# Mutating a minibinder against a bacterial NUDIX domain-containing protein

The target, a bacterial NUDIX domain-containing protein: MSEWIRRLRSQIGSELIFVNSAGGWIEDDHGRVLLQRRTRDCEVWGFPGGVMELGEAAHETAVRELREETGLEVDPISLIGIYTKYFQTLENGDQCQCVAFMFRMRIVGGALTVDNEETFELQFFDKDAMPPLYSEQHRQIALDALSGTGPYFR

The starting binder: SELSEKKEEIEKAAKALGKLMLRLEIKPSESNLKSVFSRGKNKEEAEIYAEVLEEVFFEDDDEEKVGVTREEFREIVEEILEEY

Backbone model:
């Protein structure tokens, strides 16, 4: 949980709030897409990314989070879309309406590294053989990224 | 010919995308189909996507798995194609 959201929650509790996040669609040299699995007990996957910090633009969040979660250095190429009407209830009961910015990314450095704190597994998948994705939001992102036009607003 | 080869490429892409939508349980809503059809440069190419997707989605006659009936799918496609 980001520090500024923690402060907000100390004042308002678990009420529904907007939470802004950003992530990336990263392809390797073979056109495979990077997915992450956050817990060992879940066989579902999602795109890497995380919550925006105050003072960041969304693409800066995506670059930072991808570095932290995957070890890869990436440059944003374009916006895939914005995803603004998806809801989560966190493990502690906090309610969020997600406002997510998803970017196509180019790998410019780094090496794929699993950090067992937030990411249990990282893997590149063929686009036509992706595993189950954990949410309707991530399923929508996958379709939008593969549809070829954009950016999308959802 | 070059046109015949392009049609085959579009048909292959549409088939792969349709199978992926079924695998990921992505409903062929109007919004989603508009996104898919936008891969075509014109109405003719969008029609190829629509024709192939219908075949893929309803091959097993399992409308509950698809999330729409064949008739609903055709109505959505008709609405989208009228905008071309």

All structures and outcomes here are computed predictions, not experimental measurements.

1. The first trial makes R39->K in the binder's second helix, and predicted binding is much weaker than for the starting design, our reference. R39 hydrogen-bonds to the backbone of target L146 and rests against target S147. Lysine keeps the positive charge with less reach, but the variant cannot be placed confidently, so we cannot tell whether that bond survives.

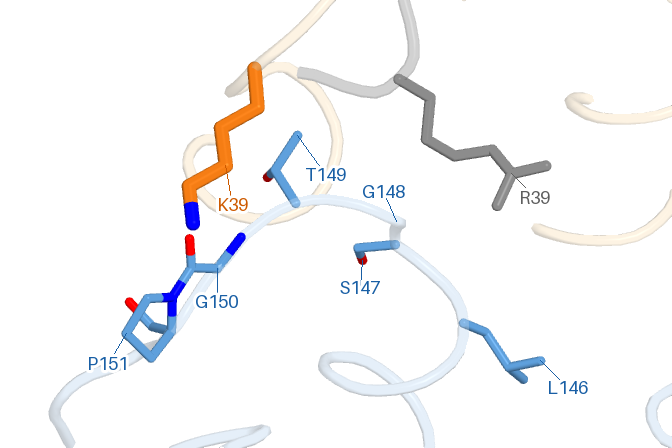
R39->K, laid onto the reference pose near target L146, S147 and G148, with the old side chain gray, the new one orange and target residues blue. Each close-up shows one of several predicted models, with close polar atoms joined by dashes; the text goes by what most predictions agree on, which may be fewer bonds.

2. Together, L20->D and S31->E weaken predicted binding greatly. In the reference, binder L20 lies against target D128, and binder S31 hydrogen-bonds to target R154. An aspartate beside D128 could be repelled, whereas a glutamate might suit R154. With two mutations and no reliable model of the complex, neither can be singled out.

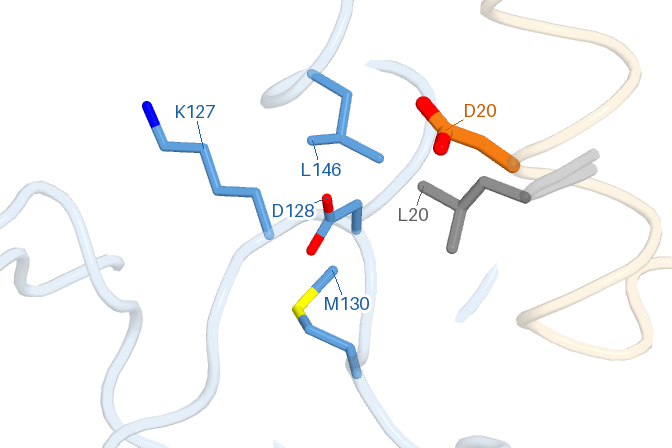
L20->D near target K127, D128, M130 and L146.

3. With A13->D, predicted binding is weaker. Binder A13 sits in the first helix and makes no consistent contact with the target, so there is no lost interaction to blame. The variant's position on the target is uncertain, and the contacts leave the result unexplained.

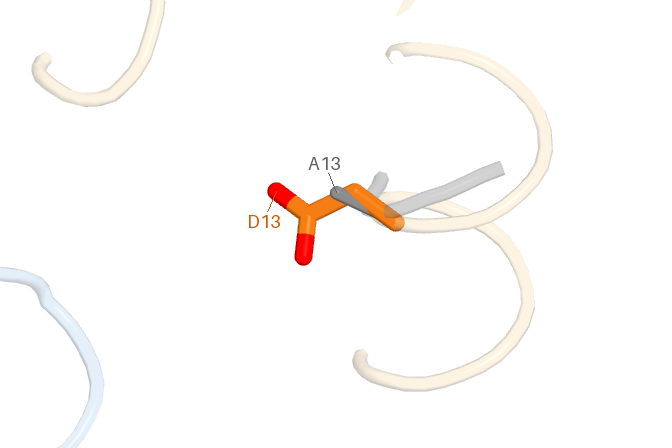
A13->D, with no target residue close enough to be drawn.

4. Pairing V36->Q with S38->F in the second helix gives much weaker predicted binding. Binder V36 only grazes target L143 and S147, while binder S38 hydrogen-bonds to target T149. Phenylalanine has no hydroxyl to keep that bond, and both replacements add bulk. Either might be why no convincing arrangement emerges.

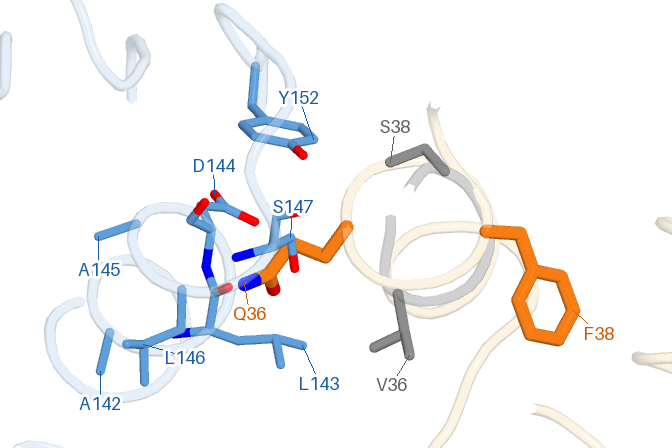
V36->Q and S38->F, laid onto the reference pose near target L143, S147 and Y152.

5. Predicted binding is weaker after R39->Q. Glutamine could in principle donate a hydrogen bond to the backbone of target L146, as the binder's arginine does, but it is shorter and uncharged. Reach or charge may matter, though the model is too uncertain to say.

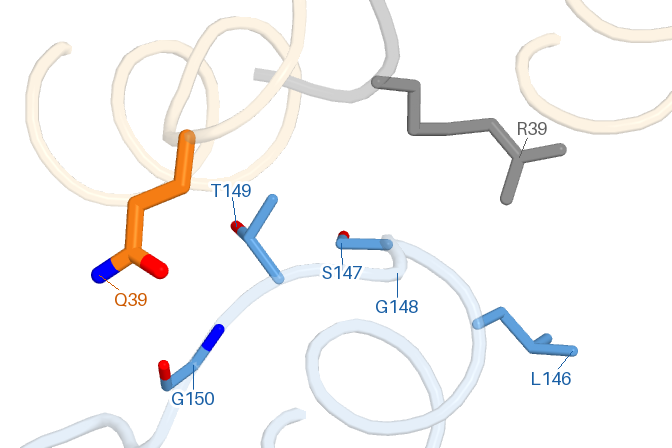
R39->Q, laid onto the reference pose near target L146, S147 and G148.

6. This trial combines R23->I with R39->K, and predicted binding is far weaker. Binder R23, in the first helix, hydrogen-bonds to the backbone of target D128 and leans on target A129; an isoleucine side chain cannot make that bond. The complex is poorly defined, and since R39->K alone already does badly, we learn little about position 23.

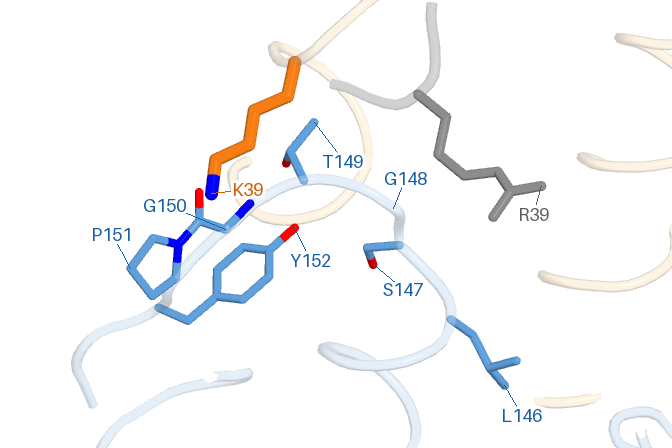
R39->K, laid onto the reference pose near target L146, S147 and G148.

7. M21->Q makes predicted binding much weaker. From the binder's first helix, M21 packs against target L143. Glutamine is similar in length but ends in a polar amide, a poor partner for leucine. No dependable placement is found, but the result suggests that this contact needs to stay hydrophobic.

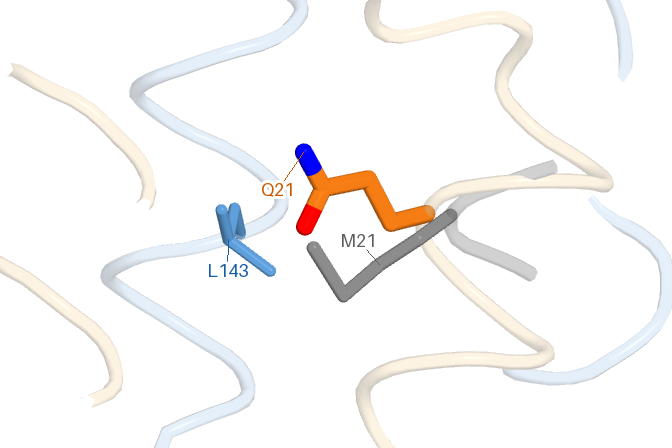
M21->Q beside target L143.

8. For V36->T, predicted binding is much weaker. Threonine has nearly the shape of valine, with a hydroxyl replacing one methyl, and the variant's docking is uncertain. The light contact of binder V36 with target L143 and S147 hardly explains so large an effect. Perhaps its nonpolar surface also helps hold the binder's helices together.

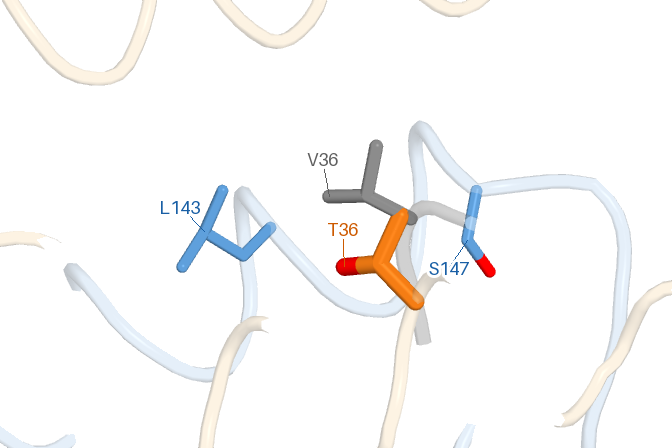
V36->T beside target L143 and S147.

9. N32->M and S38->Q, made together, leave predicted binding far weaker. Binder N32, in the second helix, hydrogen-bonds to target Q140 and touches target L143. Methionine gives up the amide behind that bond, while glutamine may be too long to reproduce the bond from binder S38 to target T149. Without a trustworthy structure, both explanations stay open.

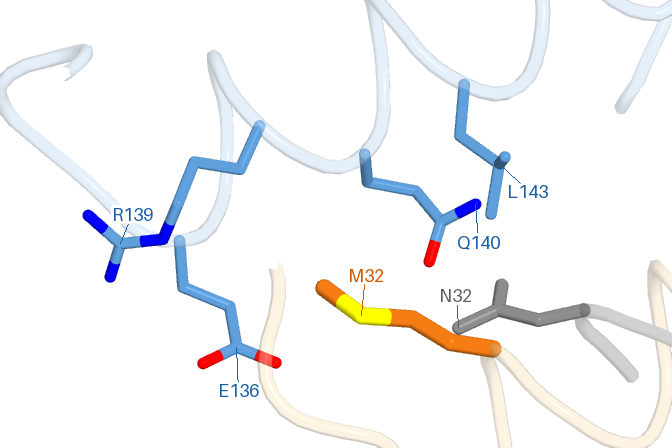
N32->M near target R139, Q140 and L143.

10. Combining A13->D with R39->K makes predicted binding stronger. Binder K39 keeps the hydrogen bond to the backbone of target L146 and the contact with S147, and now also touches target G148. Binder D13 still has no consistent target contact. Each mutation is unfavorable alone, so the gain belongs to the pair, although the contacts do not show why they depend on each other. Both carry forward into the new reference.

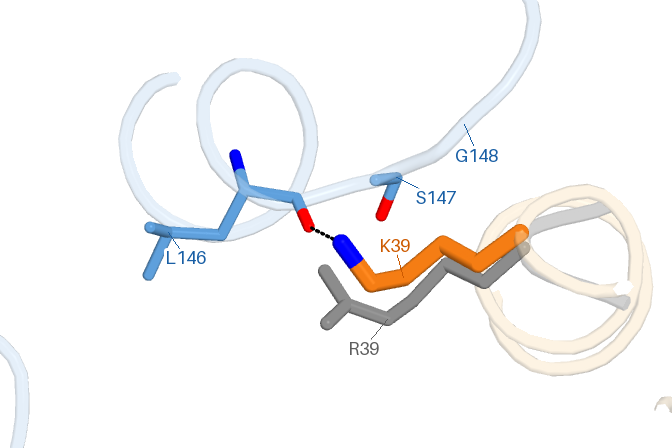
R39->K beside target L146, S147 and G148.

11. With M21->Y and N32->Y, predicted binding is much weaker than for this reference. Both original binder residues pack against target L143, and N32 also hydrogen-bonds to target Q140. Two rigid aromatic rings may crowd the same leucine, but the variant has no well-defined placement in which to check.

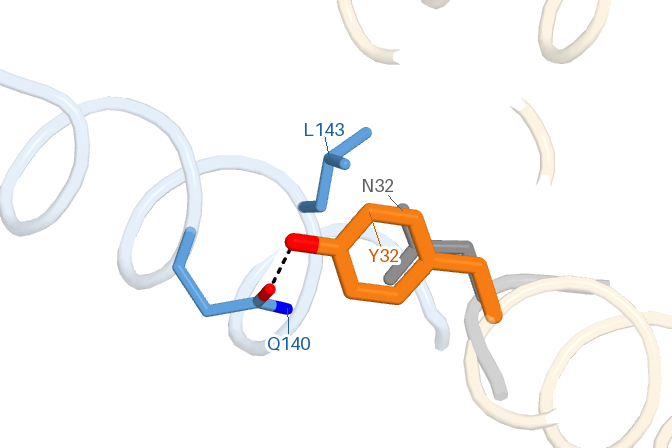
N32->Y beside target Q140 and L143.

12. L20->N with R23->V weakens predicted binding sharply. In the current reference, binder L20 packs against target M130, while binder R23 hydrogen-bonds to that residue's backbone and touches target A129. The pair removes a hydrophobic side chain and a long hydrogen-bond donor from the same target loop. Either loss could explain why the model no longer settles on a complex.

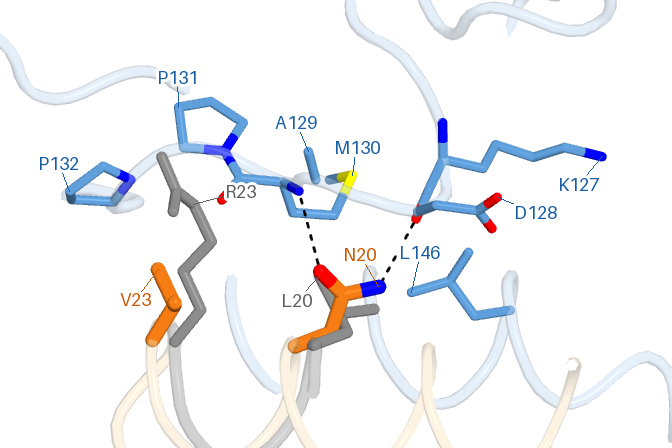
L20->N and R23->V near target D128, A129 and M130.

13. Predicted binding is far weaker when S35->W accompanies V36->L. Binder S35 makes a backbone-to-backbone hydrogen bond with target G148, touches target Y152 and hydrogen-bonds to target R154. Such a close approach probably leaves little room for tryptophan. However, leucine also enlarges binder position 36, and the uncertain model cannot separate the two.

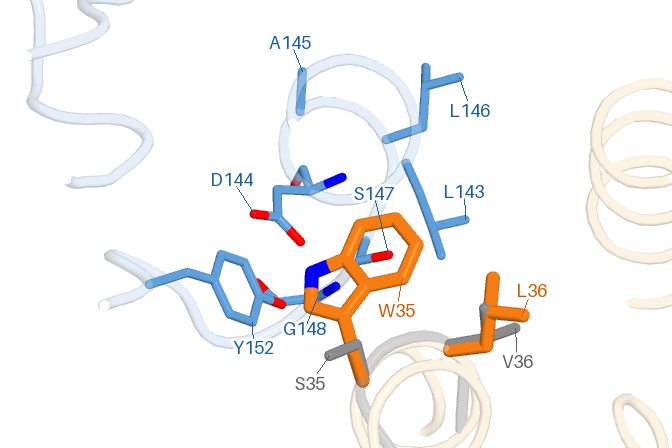
S35->W and V36->L, laid onto the reference pose near target L143, G148 and Y152.

14. L24->E gives much weaker predicted binding. Binder L24, in the first helix, packs against target L133. The glutamate still touches L133, adds a hydrogen bond to its backbone and contacts target R139. More contacts need not be better: taking a charged group out of water and losing a leucine-to-leucine contact probably costs more than the new bond repays.

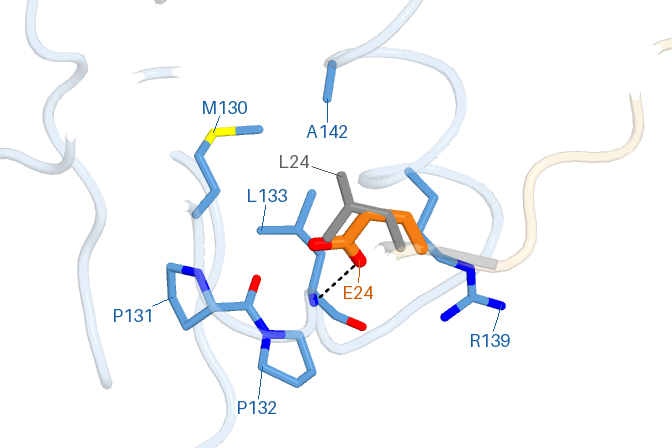
L24->E near target M130, L133 and R139.

15. After S35->A, predicted binding is stronger. Binder A35 keeps the backbone bond with target G148 and the packing against target Y152, but gives up the bond to target R154. Nearby, binder S38 gains contact with G148 and loses a hydrogen bond to target T149. Alanine favors helices and offers Y152 a small nonpolar surface, which may outweigh those losses. The mutation joins the reference.

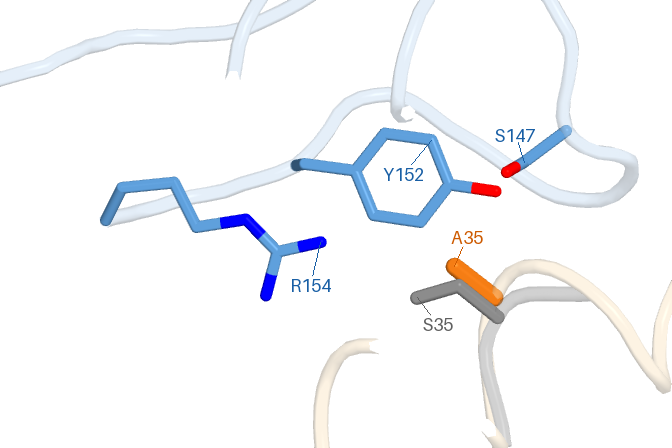
S35->A near target S147, Y152 and R154.

16. Making I26->M and V36->Y together leaves predicted binding much weaker. Binder I26 lies in the loop between the first two helices and packs against target R139 and L143. Methionine trades its branched shape for a flexible chain, while tyrosine adds considerable bulk at binder position 36. The docking is unreliable, and either change could be responsible.

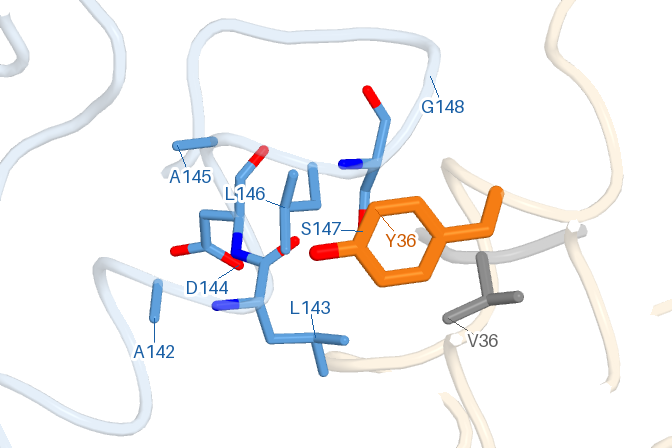
V36->Y, laid onto the reference pose near target L143, L146 and S147.

17. For L20->V plus I26->M, predicted binding is again far weaker. Both binder positions stay hydrophobic, yet the variant cannot be positioned with confidence. Valine may fall short of target M130, or methionine may fit poorly against target R139 and L143. Side-chain shape appears to matter at one or both positions.

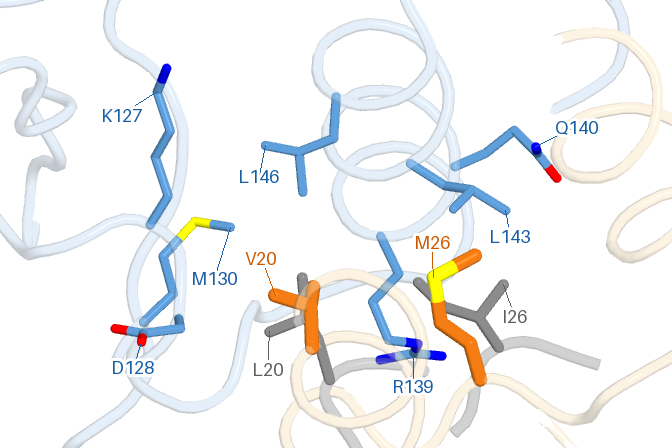
L20->V and I26->M near target M130, R139 and L143.

18. V36->Y with F57->L results in much weaker predicted binding. Binder F57, in the third helix, has no consistent target contact, so any effect there may act through the binder's fold. Tyrosine may be too large for the place V36 occupies beside target L143 and S147. No clear binding arrangement emerges, and neither mutation is tested alone.

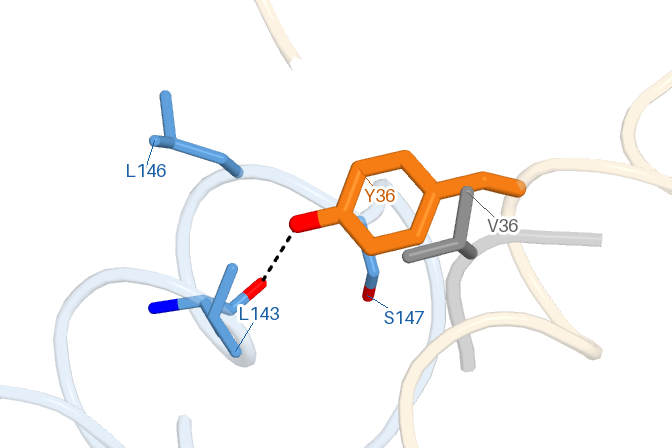
V36->Y near target L143, L146 and S147.

The best design is the reference from trial 15. It carries A13->D, S35->A and R39->K, has a confidently modelled interface, and is predicted to bind much more strongly than the start.

Its sequence: SELSEKKEEIEKDAKALGKLMLRLEIKPSESNLKAVFSKGKNKEEAEIYAEVLEEVFFEDDDEEKVGVTREEFREIVEEILEEY

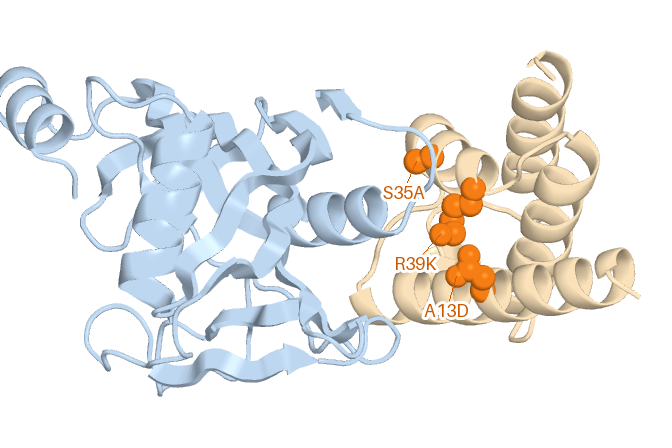
The whole final complex, with the target pale blue, the binder pale orange and the side chains that differ from the start as orange spheres.

On this target, the predictions favor a hydrophobic center around L143, covered by binder M21 and I26. Alongside it, binder L17 meets target L146, L20 meets M130, and L24 meets L133. The clearest warnings come from single mutations: avoid glutamine at binder position 21, glutamate at 24 and threonine at 36. Every tested replacement of V36 comes with weaker predicted binding, despite its light contact.

Around that center, the favored design supplies hydrogen bonds. Binder R23 reaches the backbone of target D128 and M130, N32 pairs with target Q140, and S38 sits against target G148 and T149. These positions are only mutated in pairs, so their individual importance is uncertain.

At binder position 35, the predictions favor a small alanine against target Y152, even without a bond to R154, and offer no support for bulky aromatics along the second helix. At position 39 they favor a long, positively charged donor to the backbone of target L146, with lysine outperforming arginine only when binder D13 is also present.